Side-chain chemistry of a minibinder against a Bacillus nakamurai IDEAL domain protein

The site on the IDEAL domain-containing protein from Bacillus nakamurai posed a mixed chemical problem. Its helices placed hydrophobic side chains among charged ones, and the loop between them offered an aromatic ring, serine hydroxyls and backbone groups. A binder had to cover the nonpolar surface while finding partners for any polar groups it shielded from water.

Target sequence: MELERSKLLKNQVQIVINLIQDRKRNNEHSFYDTLLNRLYKIYELLKEERLRNENINGAMRAYLDTNLVKSYSDPLVIELDKLEMLLK

Starting minibinder, 68 residues: QEPLDELERALRESGDEEALPIFRRHRKYPPKDRAMRRAAALEVQEAMRRHPENSSEEARMFERAILQ

All structures and changes in binding described here were computed, not measured. Each design added mutations to the working design, meaning the best one up to that point.

In the first design, K28L and E43Q greatly reduced predicted binding. Binder Lys28, in helix 2, had formed a salt bridge with target Asp81, while binder Glu43, in helix 3, had hydrogen-bonded to the target loop at Tyr72 and Ser73. With both charges removed, the binder could not be placed reliably, and either loss may have been responsible.

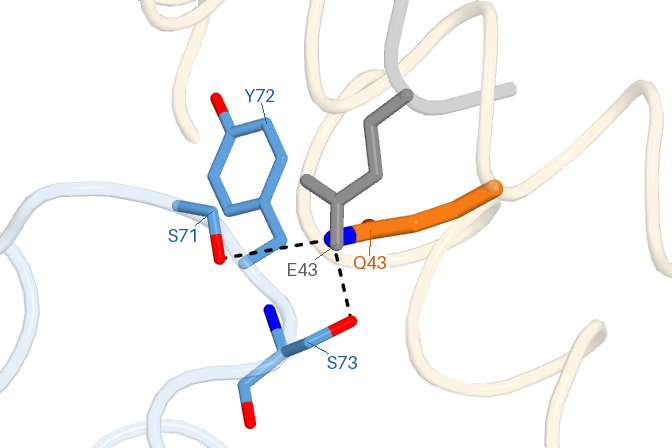
E43Q beside target Ser71, Tyr72 and Ser73, with the old side chain gray, the new one orange and target residues blue. In every panel, a dashed line is a polar contact in that particular model; a bond that most other predictions lack is treated as absent in the text.

K32P with E43R came out far behind the starting design in the prediction. Lys32, in the binder loop between helices 2 and 3, had rested against target Asp65 and hydrogen-bonded to target Thr66 and Asn67. Proline cannot donate such bonds, and arginine reversed the charge at position 43. Both were plausible causes, but no dependable bound structure emerged.

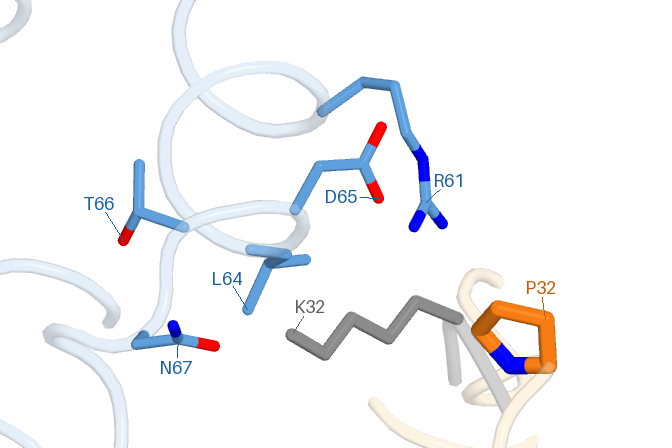
K32P, laid onto the earlier design's pose, near target Asp65, Thr66 and Asn67.

R25Q alone sharply reduced predicted binding. From helix 2, binder Arg25 had hydrogen-bonded to the backbone of target Tyr72 and lain against that residue and Ile78. The variant's placement was uncertain, but the shorter, neutral glutamine probably could not supply the same combination of reach and packing.

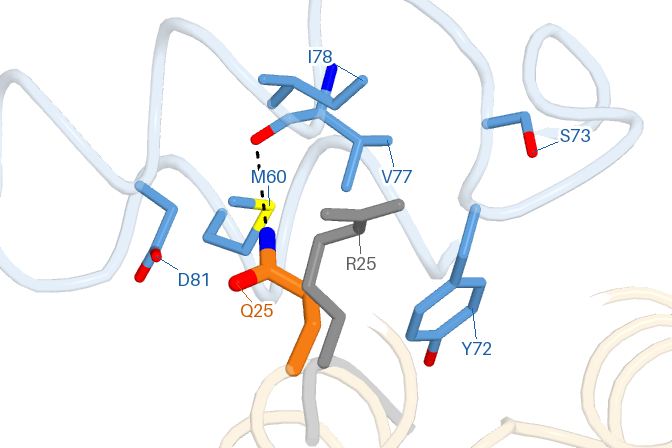
R25Q with target residues including Tyr72, Ile78 and Asp81.

With Y29L and A40L, the next design fell far behind in the prediction. Binder Tyr29 had reached from its loop to cover target Met60 and Leu64 and hydrogen-bond to Asp81 and Glu84, while binder Ala40 had sat against target Tyr72. No convincing complex was predicted. Leucine may have filled too little space at position 29, too much at position 40, or both.

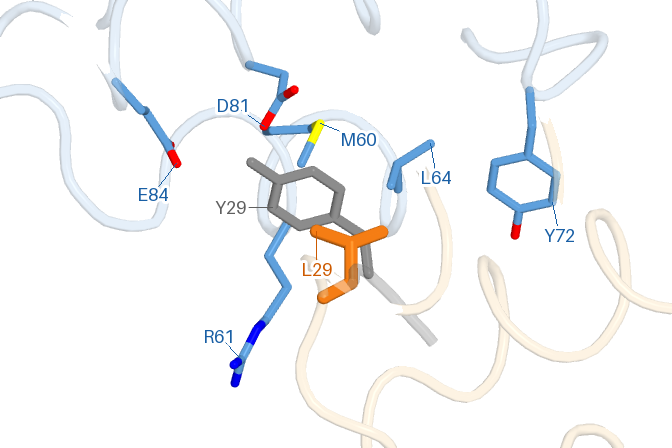
Y29L among target residues including Met60, Leu64, Asp81 and Glu84.

Predicted binding was also much reduced by R25K and Y29R, and the binder found no clear position on the target. Lysine kept the charge at position 25 but lacked arginine's broad hydrogen-bonding group, and arginine at position 29 put a charge where a ring had covered target Met60 and Leu64. Their effects could not be separated, and the starting sequence remained the working design.

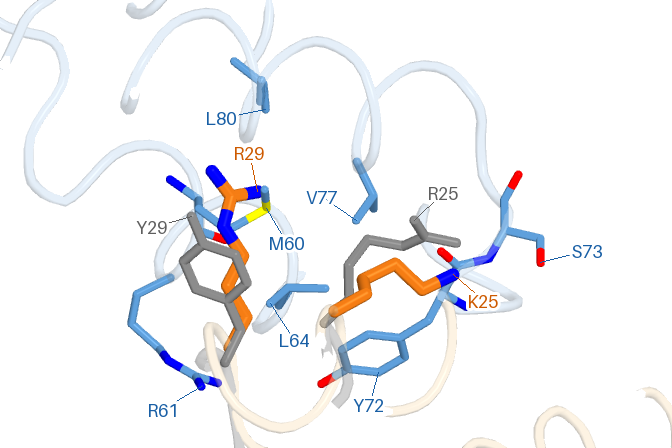
Y29R and R25K, laid onto the earlier design's pose, near target Met60, Leu64 and Tyr72.

A59D improved predicted binding and was carried forward. The position lay in binder helix 4, where neither alanine nor aspartate made a lasting contact with the target, so the contacts did not explain the gain.

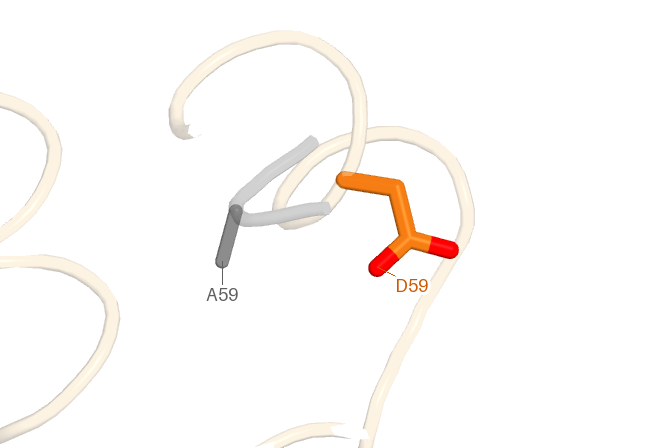
A59D, with no target residue close enough to be drawn.

Adding H26L and A39R put the next design ahead in the prediction, and both joined the working design. Binder Leu26 lay against target Tyr72 as the histidine had, now with a wholly nonpolar side chain. In helix 3, binder Arg39 reached the backbone of target Lys70 with a hydrogen bond, where alanine had made no lasting contact. Better packing on the ring, the new bond or both could have helped.

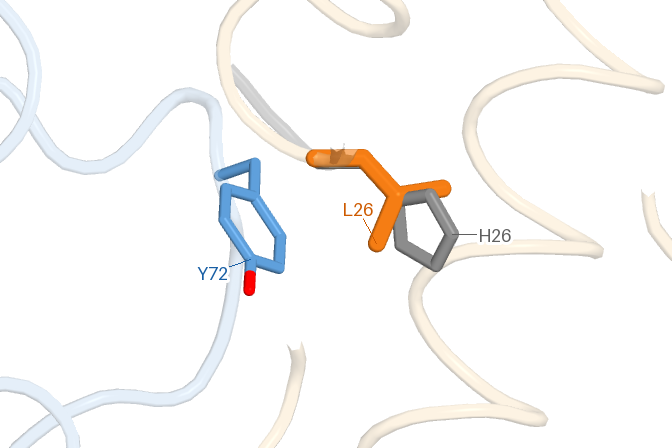
H26L next to target Tyr72.

Y29F with K32H left predicted binding essentially unchanged, and neither was kept. Binder Phe29 still covered target Met60 and Leu64 and kept the backbone hydrogen bond to Tyr72, but had no hydroxyl for Asp81 and Glu84. Binder His32 leaned on target Arg61 in place of the lysine's contacts with Asp65, Thr66 and Asn67, and binder Arg39 lost its hydrogen bond. This suggested that the ring at position 29 mattered more than its hydroxyl, though the histidine may have offset a loss.

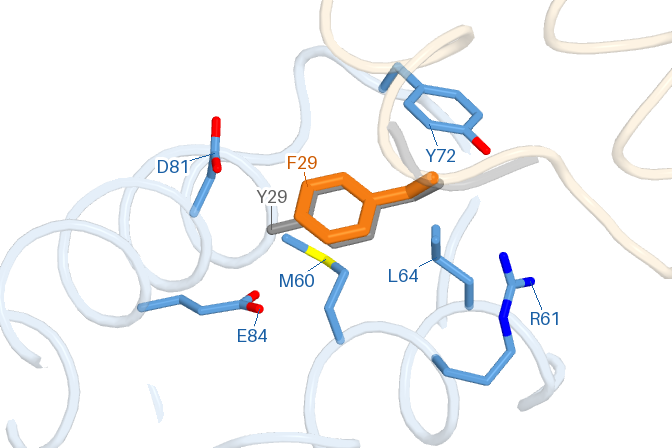
Y29F with target residues including Met60, Leu64, Asp81 and Glu84.

The design carrying K32R and E43L came out far behind in the prediction, without a reliable bound arrangement. In the working design, binder Glu43 had hydrogen-bonded to target Ser71 and Ser73 and to the backbone of Tyr72 and Ser73. A leucine side chain can make none of these bonds, so it seemed a likelier cause than the charge-preserving change at position 32.

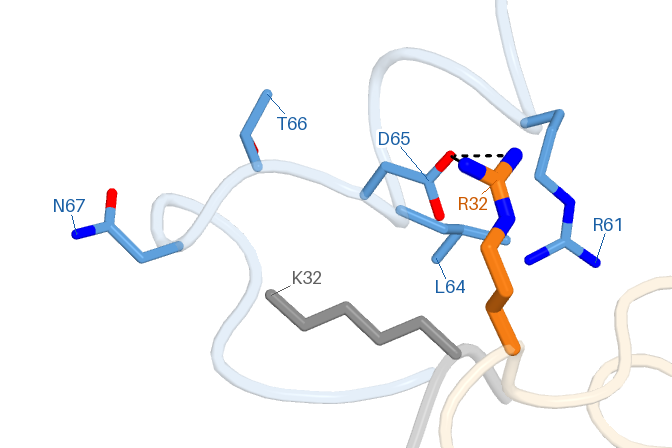
K32R near target Arg61, Leu64, Asp65, Thr66 and Asn67.

On its own, E43S greatly reduced predicted binding. Binder Ser43 only grazed target Ser71, and the glutamate's hydrogen bonds were gone. Binder Arg25 and Leu26 also lost their packing against target Tyr72. Being polar was evidently not enough: the glutamate's length and carboxylate appeared to hold the target loop against the rest of the binder.

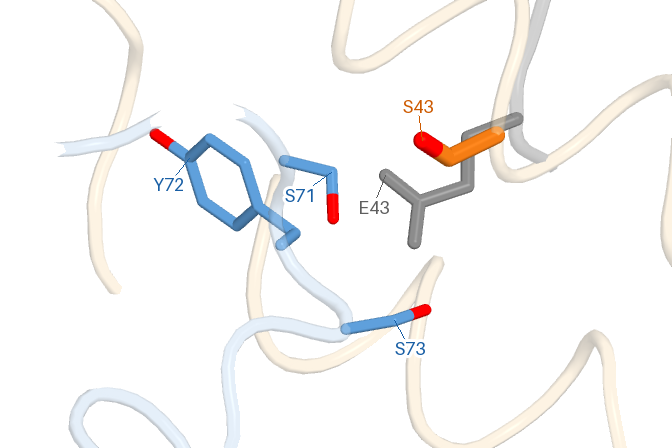
E43S beside target Ser71, Tyr72 and Ser73.

L26A and E43K together brought a large reduction in predicted binding. Binder Ala26 still touched target Tyr72, but binder Lys43 had no consistent partner. An amine cannot take over from a carboxylate in accepting hydrogen bonds, which probably accounted for much of the loss, although the smaller side chain at position 26 may have contributed.

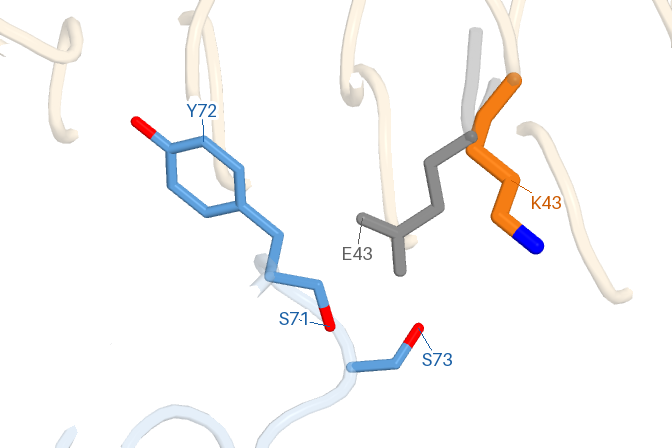
E43K beside target Ser71, Tyr72 and Ser73.

K32R paired with M36L came out ahead in the prediction, and this became the working design. Binder Arg32 exchanged the lysine's hydrogen bonds for a salt bridge with target Asp65 and lay against target Arg61 despite their like charges. In helix 3, binder Leu36 kept the methionine's contacts with target Val69 and Tyr72 and added Leu64. Binder Arg39 also gained a hydrogen bond to the backbone of target Val69. Either the salt bridge or the fuller hydrophobic cover could have driven the gain, and the result pointed again to E43L as the problem in the earlier K32R design.

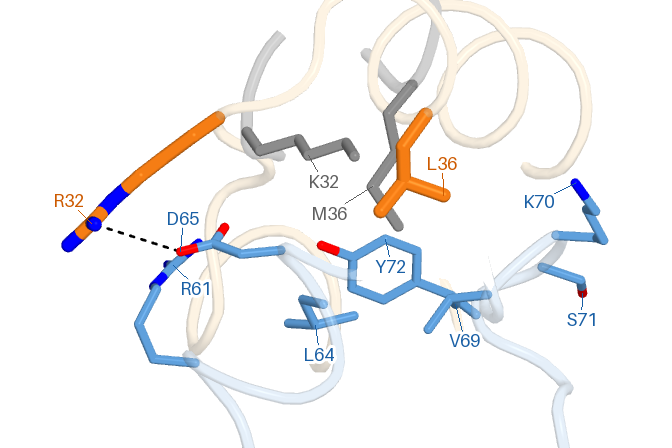
K32R and M36L with target residues including Arg61, Leu64, Asp65, Val69 and Tyr72.

Predicted binding was reduced by Y29F and L36K, so both were dropped. Binder Phe29 again kept its packing and lost the bonds to target Asp81 and Glu84. Binder Lys36 traded hydrophobic contacts for hydrogen bonds to the target backbone from Leu64 to Thr66, while binder Arg39 lost its own bonds to the target backbone. Since Y29F had been tolerated in another pairing, the lysine was the more likely cause.

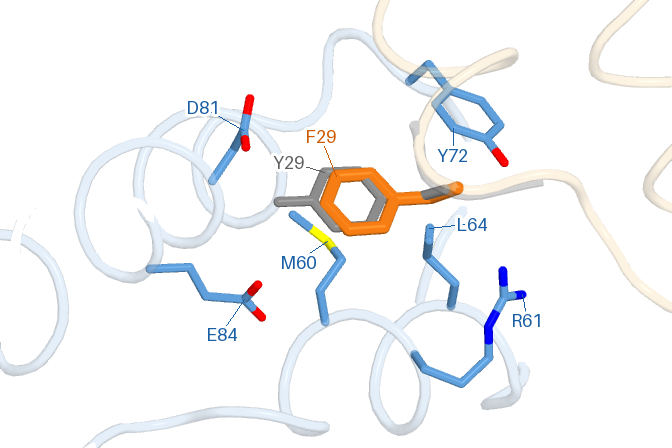
Y29F near target Met60, Leu64, Tyr72, Asp81 and Glu84.

After K28R and I66M, predicted binding was about the same, and the working design stayed as it was. Binder Arg28 preserved the salt bridge to target Asp81 and no longer sat close to target Lys88, suggesting that either positive residue could serve. Binder position 66, in helix 4, had no persistent target contact before or after.

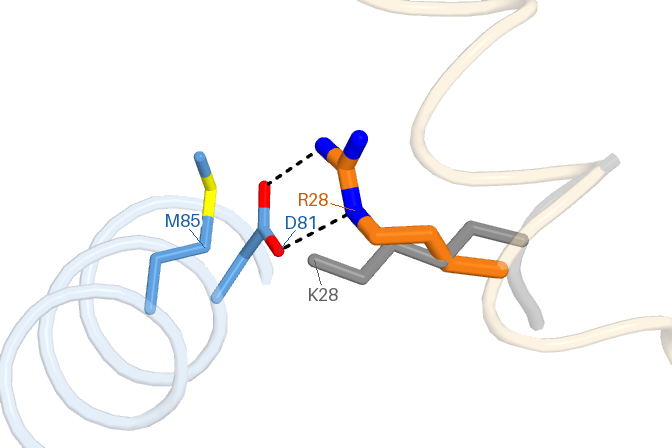
K28R near target Asp81 and Met85.

P31I with R39A fell far behind in the prediction and gave no trustworthy complex. Binder Pro31 had rested on target Tyr72 and may also have stiffened its own loop. Binder Arg39 had hydrogen-bonded to the backbone of target Val69 and Lys70, which an alanine side chain cannot do. The share of each mutation remained unknown.

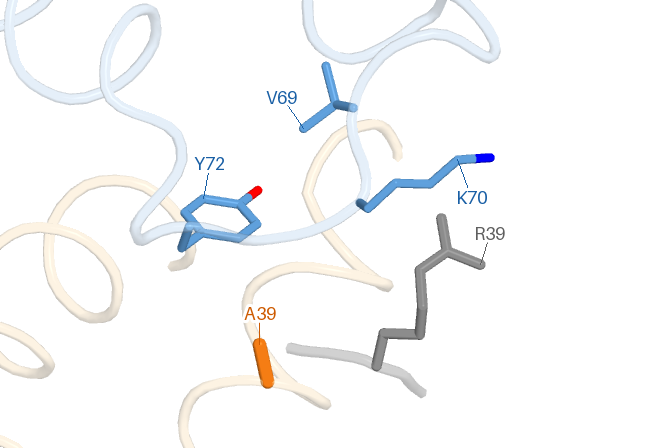
R39A, laid onto the earlier design's pose, near target Val69, Lys70 and Tyr72.

I22T and A40K strongly reduced predicted binding and left the binder's placement unresolved. Binder Ile22, in helix 2, had only brushed target Tyr72 and Ser73, whereas binder Ala40 had sat directly against Tyr72. A long, charged lysine probably did not fit there, though threonine could also have disturbed the binder's own helix.

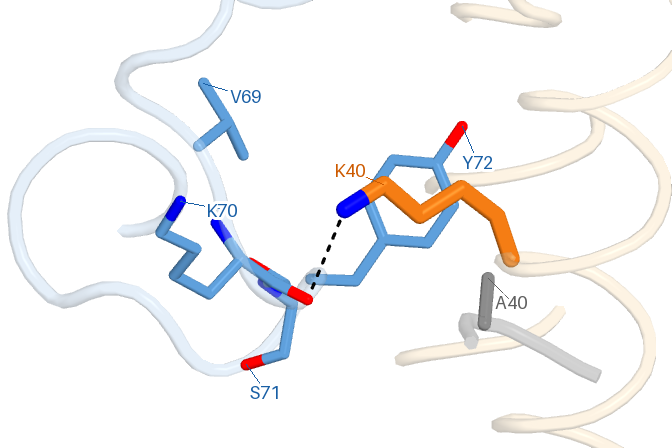
A40K near target Val69, Lys70, Ser71 and Tyr72.

The best design overall carried H26L, K32R, M36L, A39R and A59D. It came out far ahead of the start in the prediction, with a confidently modelled interface.

Final sequence: QEPLDELERALRESGDEEALPIFRRLRKYPPRDRALRRRAALEVQEAMRRHPENSSEEDRMFERAILQ

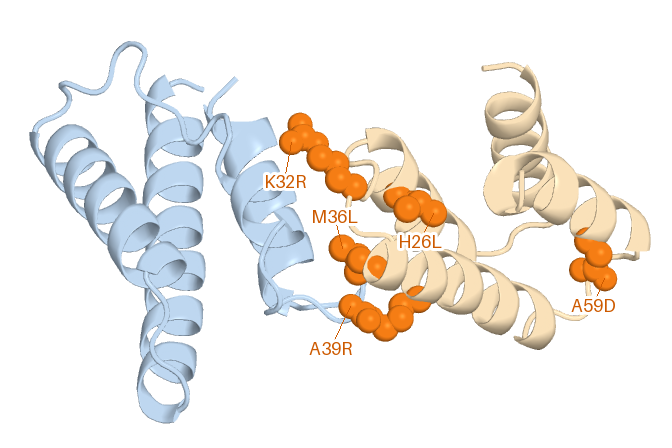
The whole final complex, with the target pale blue, the binder pale orange and side chains that differ from the start as orange spheres.

The predictions favored a binder that surrounded target Tyr72 and hydrogen-bonded to its loop. Single mutations gave the clearest support to binder Glu43, a carboxylate reaching the loop's serines and backbone, and binder Arg25, a long donor that also supplied packing. Binder Leu26, Pro31, Leu36 and the small Ala40 formed the nonpolar surround, and Arg39 bonded to the loop backbone, though the evidence for these came from paired mutations.

Against the target helices, the predictions favored an aromatic ring at binder position 29 over target Met60 and Leu64, flanked by positive side chains at binder positions 28 and 32 for target Asp81 and Asp65. They argued against replacing binder Glu43 or shortening Arg25. Less certainly, they disfavored losing the ring at position 29, putting a charge at 36, enlarging 40, or removing the binder's Pro31 and Arg39 together.